The starting design is a 121-residue nanobody (VHH) against holo-[acyl-carrier-protein] synthase from Bacilli, seated across a largely helical surface and an adjoining loop.

Starting nanobody: QLQLVESGGGLVQPGGSLRLSCAASGFNVDILSEAWVRQPHGKGLEYIATIFVDIGRTWYSDSVKGRFTISRDNAKNTLYLQMNSLKPEDTAMYYCARLDPNSRSGTWTYKGQGTQVTVSS

Target: MKYMINGLGTDIIEIERIQSVNKDDRLARRILSDEELAKYMSIKNTERKLEYLAGRFAGKEAYAKALGTGIGALNFKHIEILNDDDGKPYIVNTNSLISISHSKQYATATVIIMSDN

Computed backbone of the complex, before any changes:
Amino acid sequence: MKYMINGLGTDIIEIERIQSVNKDDRLARRILSDEELAKYMSIKNTERKLEYLAGRFAGKEAYAKALGTGIGALNFKHIEILNDDDGKPYIVNTNSLISISHSKQYATATVIIMSDN
Amino acid sequence: QLQLVESGGGLVQPGGSLRLSCAASGFNVDILSEAWVRQPHGKGLEYIATIFVDIGRTWYSDSVKGRFTISRDNAKNTLYLQMNSLKPEDTAMYYCARLDPNSRSGTWTYKGQGTQVTVSS
Repeated sequence: MKYMINGLGTDIIEIERIQSVNKDDRLARRILSDEELAKYMSIKNTERKLEYLAGRFAGKEAYAKALGTGIGALNFKHIEILNDDDGKPYIVNTNSLISISHSKQYATATVIIMSDN
Repeated sequence: QLQLVESGGGLVQPGGSLRLSCAASGFNVDILSEAWVRQPHGKGLEYIATIFVDIGRTWYSDSVKGRFTISRDNAKNTLYLQMNSLKPEDTAMYYCARLDPNSRSGTWTYKGQGTQVTVSS
């Protein structure tokens, strides 16, 4: 089987902007799946919590951009990004690749959507 | 009870502009995202512009990018669509839609009657 690339999306977001809209974990509760939220709540270090949230936001945005014509129907809670046994992110129930990176100030993500040929 | 009312449609010539409004009344409900969706006669729904309420980010379909602008006045609980450089292909019924962050189905809610936009060729 040979894969075709059906979409590519990337996003970058300021972690400070995520912090400003996440008072009392508001953004986290609104965009994270139950499993993602459990992981988010388990993180003790505040800076790492914001990095996790910012990375997931960027990942979900990048996925939405990669879909193109389907962006308007997306609920971010339903774009579930988990980690495999090696710690690599993946988007549940999709044929996609995702990479997430951050610095002190930014989180970024790239998503490639593939199809079976 | 929540009511959504779309307005601002009409008949315009190609190249013209319109500004659509979606006013909400009733109890203030939690909203993750809002969208403008259009349905050309005899065809399916097309999502054309979306705004993520908390952070203010927007998305546009390729068919309208650069010509249409979605915006929201949070104080008035009103969603807008500025449509410039209108084309005959933009002729459709236009609806606003909302996405509830707590919806288990994850689907958009359409509650209004829509507003007709007709661009004569």

Numbering runs sequentially along each chain, without an antibody scheme. Binder F52 rests against target L27, I31, F57 and F76. Binder D30 and D54 form salt bridges with target R26 and R30, binder R57 pairs with target D11, and binder L99 and W108 lie along the target's G72–N75 loop. All structures are predicted, and every binding outcome is computed from their interfaces rather than measured.

In round 1, the I55L swap boosts predicted affinity and becomes the current lead. Both side chains lie against target R17 and F57, and the backbone hydrogen bond to R17 stays, but leucine touches target V21 instead of I13. Branching farther from the backbone may suit this patch better. Binder G106 also gains hydrogen bonds to target N75 and H78.

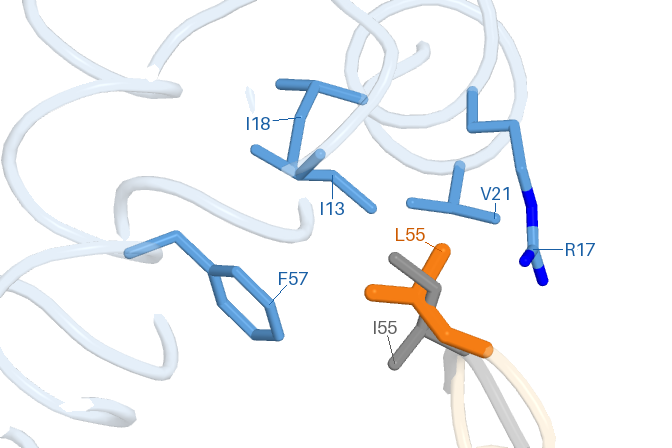
I55L beside target I13, R17, V21 and F57, with the old side chain gray, the new one orange and target residues blue. Dashes in these pictures mark polar contacts in a single prediction; the text counts only contacts that most of the models share.

In round 2's L32Q/D100S variant, the modelled interaction is strengthened. Binder L32 leaned on target R30, whereas Q32 hydrogen-bonds to the backbone of target L74 and F76 and rests against F76. Binder position 100 only grazes target N75 either way. Glutamine's amide is the likelier cause, though this pair cannot separate the swaps. Both carry forward.

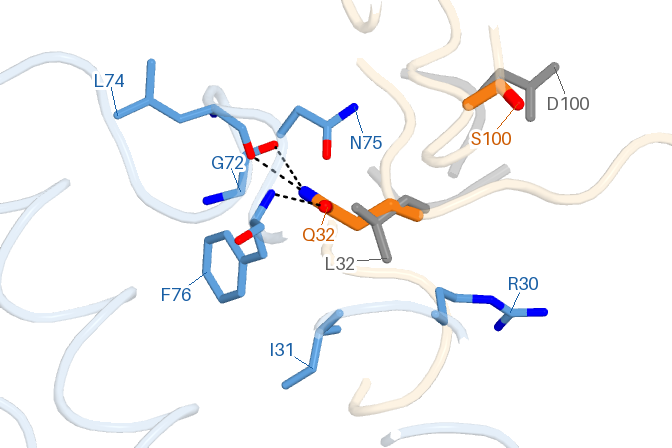
L32Q/D100S with target R30, L74, N75 and F76.

The takeaway for I31D/Q32E in round 3 is that predicted binding deteriorates sharply. Binder I31 only brushed target R30, while Q32 held the target backbone. The variant has no reliable pose to inspect, but glutamate cannot donate hydrogen bonds to backbone carbonyls as glutamine can.

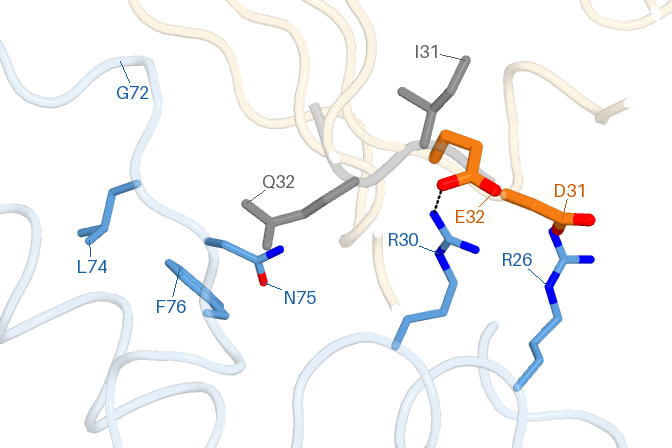
I31D/Q32E with target R26, R30, L74 and F76.

In round 4, R57A/G106Y severely compromises predicted affinity, leaving no trustworthy pose. Binder R57 formed salt bridges with target D11 and E61 and bonded to the target I12 backbone, none of which alanine's side chain can do. Tyrosine might also crowd the spot where binder G106 bonded to target N75. Either swap could be responsible.

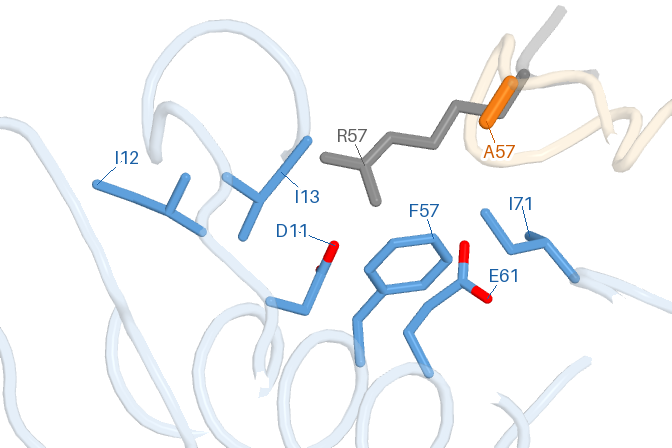
R57A, laid onto the earlier design's pose, with target D11, I12, F57 and E61.

In round 5's F52M/L55R variant, the computed interaction is greatly weakened, and the binder's placement is again uncertain. Methionine removes the aromatic ring from the target's hydrophobic patch, and arginine would put a positive charge beside target R17, where leucine sat. Both are plausible costs.

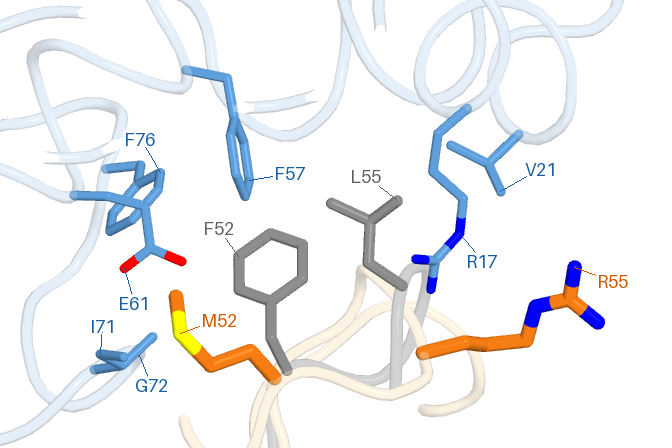
F52M/L55R, laid onto the earlier design's pose, with target R17, V21, F57 and F76.

For Q32S/G106D in round 6, predicted binding deteriorates. Serine appears too short to reach the backbone of target L74 and F76 and only skims target R30, while binder F52 loses touch with F76. Binder D106 hydrogen-bonds to target H78 where glycine bonded to target N75, but the pair is a net loss.

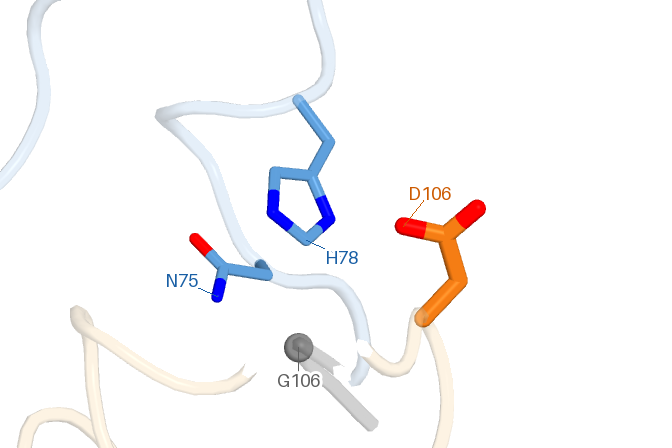
G106D with target N75 and H78, the old binder laid onto the new pose.

In round 7, Q32S/W108I badly compromises expected affinity. Serine again gives up glutamine's hydrogen bonds, and isoleucine finds no lasting contact where tryptophan lay against target A73 and bonded to its backbone. The pose shifts, perhaps because two holds on the same loop go at once, and binder D30 loses its salt bridge to target R30.

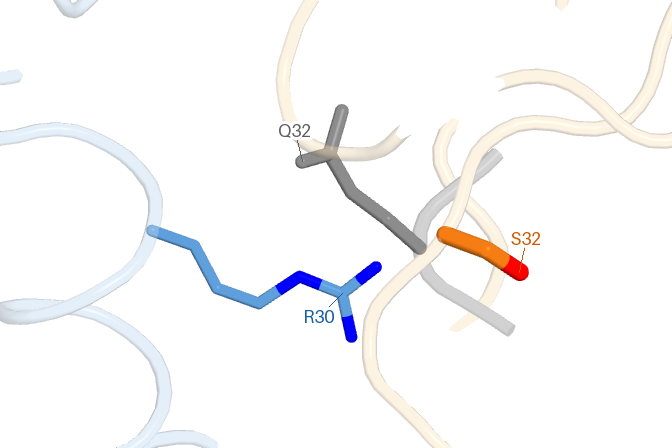
Q32S with target R30, the old binder laid onto the new pose.

In round 8's S33Q variant, the modelled interaction is roughly preserved. Binder S33 bonded to the backbone of target G72, and the longer Q33 reaches target L74 instead. Binder Q32 surrenders L74 and picks up target R30 and N75. This looks like an even trade, and the swap is not kept.

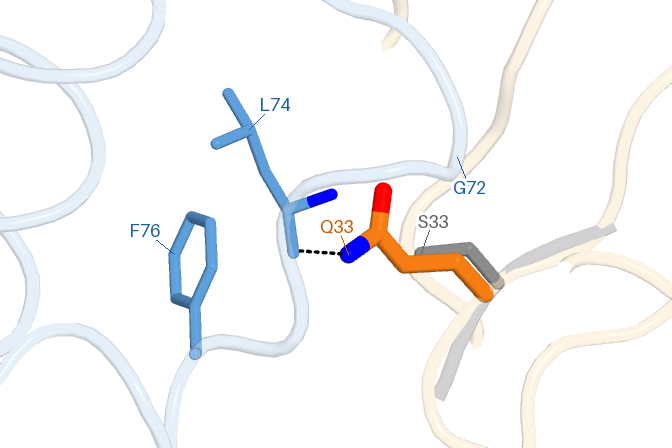
S33Q with target G72, L74 and F76.

The takeaway for D54L/R104S in round 9 is that predicted binding improves. Binder D54's salt bridges to target R26 and R30 disappear, and leucine nestles against both arginines and target L27. Arginine's long hydrocarbon stem can serve as a nonpolar surface, which may explain the gain. Binder position 104 makes no stable contact either way, though an indirect effect is possible. Both swaps join the current lead.

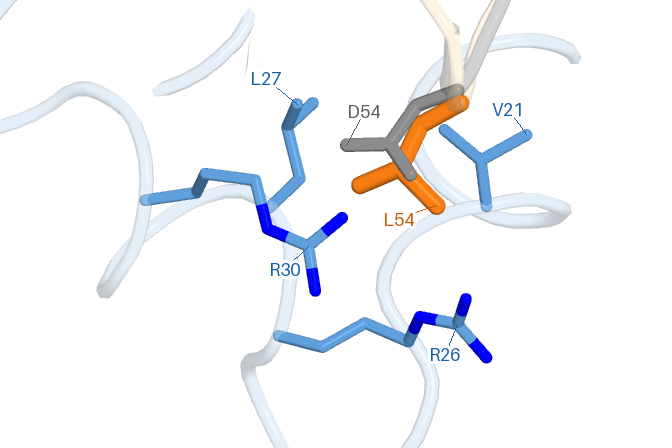
D54L with target V21, R26, L27 and R30.

In round 10, I31D/Q32E compromises predicted affinity on this lead too. Binder D31 gains a salt bridge with target R26, but E32 loses glutamine's bonds to the backbone of target G72, L74 and F76. Binder D30 and L54 also let go of target R30. The new charge pair apparently cannot cover these losses.

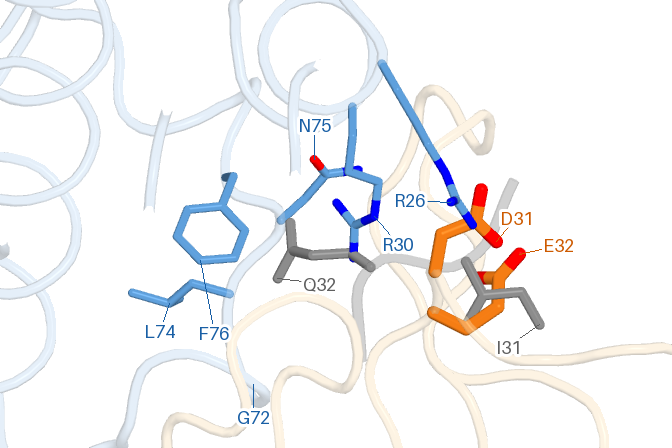
I31D/Q32E with target R26, R30, G72, L74 and F76.

In round 11's S33Q variant, the computed interaction is weakened. Binder Q33 again takes target L74 from Q32, and binder F52 again leaves target L27. This time Q32 also loses a bond to target G72, which may be why a previously neutral swap now has a cost.

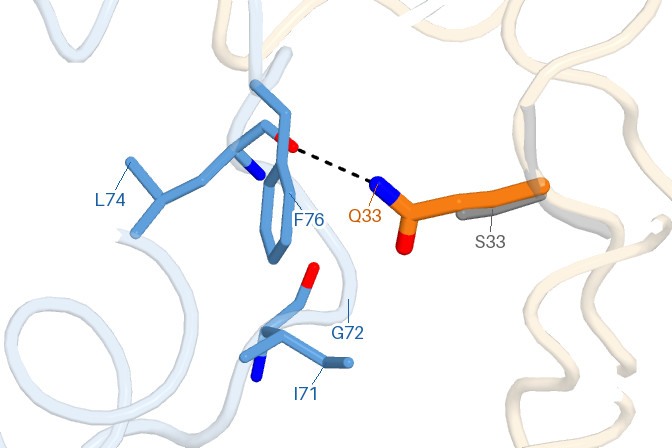
S33Q with target I71, G72, L74 and F76.

For I31D/T107V in round 12, predicted binding deteriorates. Binder position 31 loses its backbone hydrogen bond to target R30, while position 107 has no consistent contact before or after. Binder N102 and G106 also release target K77 and N75, respectively, so the cost could come from either site.

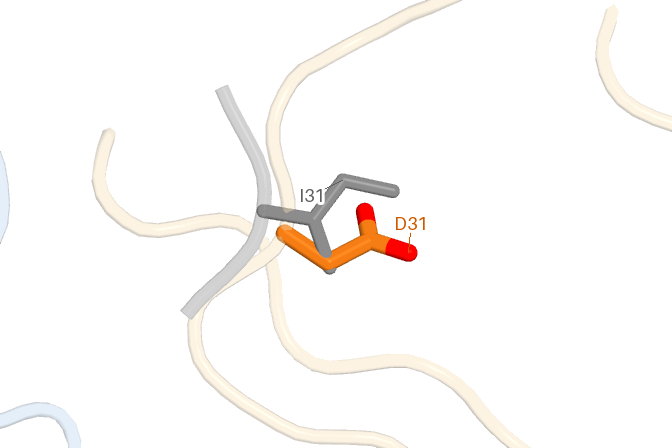
I31D, with no target residue close enough to be drawn.

In round 13, S33Q/N102S compromises modelled affinity. Binder Q33 once more displaces Q32 from target G72 and L74, and serine drops the hydrogen bond and packing that binder N102 made with target K77. Since S33Q alone already sets this lead back, the share due to N102S is unclear.

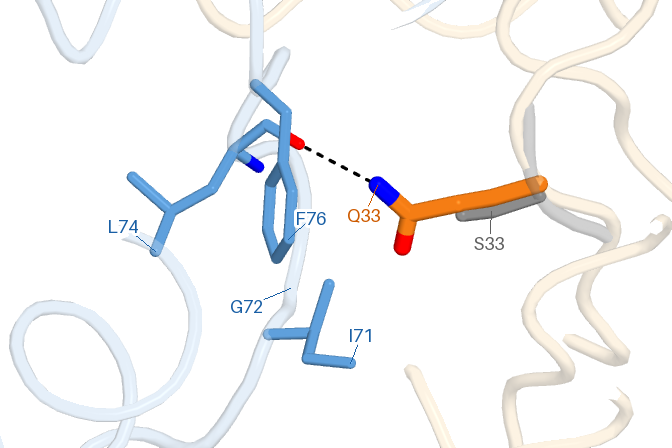
S33Q beside target I71, G72, L74 and F76.

In round 14's Q32E/N102S variant, the predicted interaction is greatly weakened. Binder E32 lies against target R30 instead of bonding to the loop backbone, S102 loses target K77, and binder S33 loses target G72. Several holds on one stretch vanish together, which probably accounts for the size of the drop.

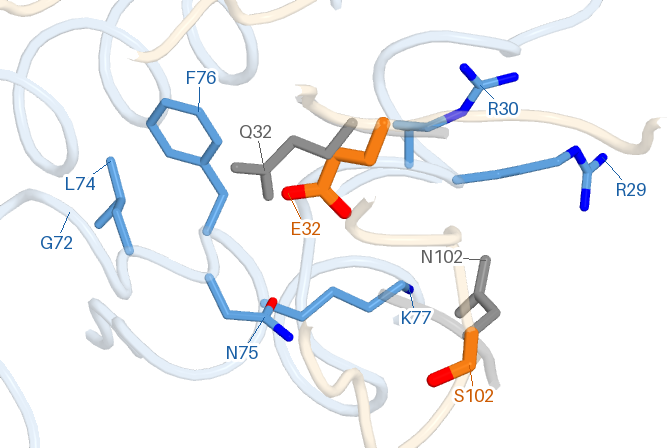
Q32E/N102S with target R30, G72, L74, F76 and K77.

The takeaway for Q32L in round 15 is that expected binding deteriorates. The restored leucine only grazes the target, and its side chain cannot replace the hydrogen bonds to target G72, L74 and F76. This single reversion isolates the value of glutamine here.

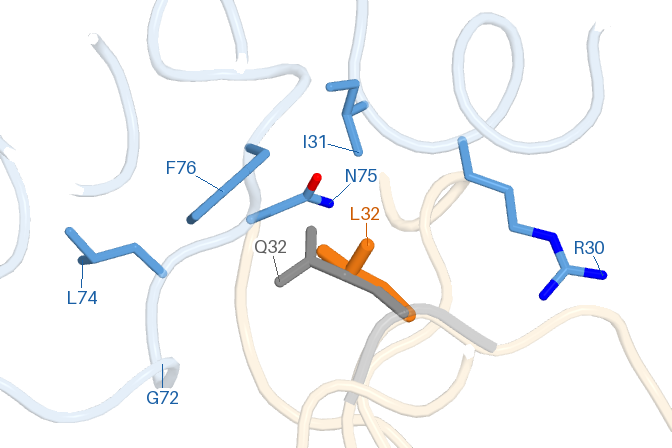
Q32L with target R30, I31, G72, L74, N75 and F76.

In round 16, S33Q/R57N compromises predicted affinity. Binder N57 stays against target F57 and hydrogen-bonds to target R17 and E61, but lacks arginine's salt bridges to target D11 and E61. Binder Q33 again diverts Q32, so the loss cannot be pinned on the missing charge alone.

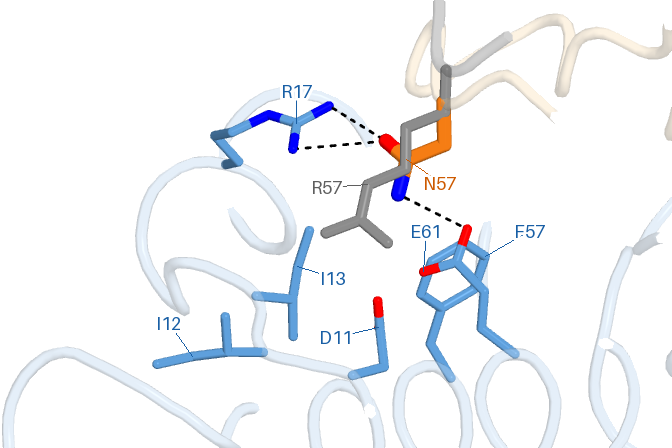
R57N with target D11, R17, F57 and E61.

In round 17's T107V variant, the modelled interaction is weakened. Neither side chain keeps contact with the target, so direct contacts do not explain the result. Binder N102 and G106 lose their bonds to target K77 and N75, as in round 12, suggesting that threonine's hydroxyl helps shape the binder's own loop.

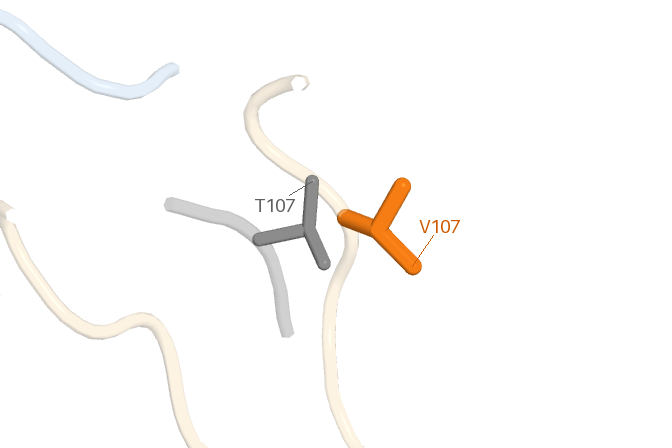
T107V, with no target residue near enough to be drawn.

The best design overall is the lead from round 9, carrying L32Q/D54L/I55L/D100S/R104S. It is predicted to bind far better than the start, with moderate confidence in the modelled interface.

Final nanobody: QLQLVESGGGLVQPGGSLRLSCAASGFNVDIQSEAWVRQPHGKGLEYIATIFVLLGRTWYSDSVKGRFTISRDNAKNTLYLQMNSLKPEDTAMYYCARLSPNSSSGTWTYKGQGTQVTVSS

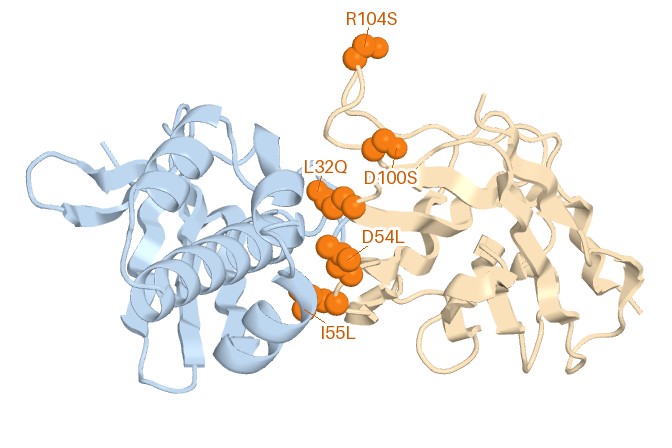
The whole final complex, with the target pale blue, the binder pale orange and side chains that differ from the start as orange spheres.

The predictions favor a binder that hydrogen-bonds to the target backbone from G72 to F76. Glutamine at binder position 32 has the clearest support, accompanied by a small serine at 33 and tryptophan at 108. On the helical surface they favor nonpolar packing, with binder F52 in the hydrophobic patch and leucines at 54 and 55, even beside target arginines. Binder R57 supplies a positive charge for target D11 and E61, and binder N102 and G106 hold target K77 and N75, apparently helped by binder T107. The evidence for binder positions 52, 54, 57, 102, 106 and 108 comes only from paired swaps and is less certain.

The predictions argue against leucine, serine or glutamate at binder position 32, a competing glutamine at 33 and valine at 107. They also give no reason to add acids just because the target has basic residues nearby: every variant with a new acid at binder position 31, 32 or 106 is predicted to bind less well.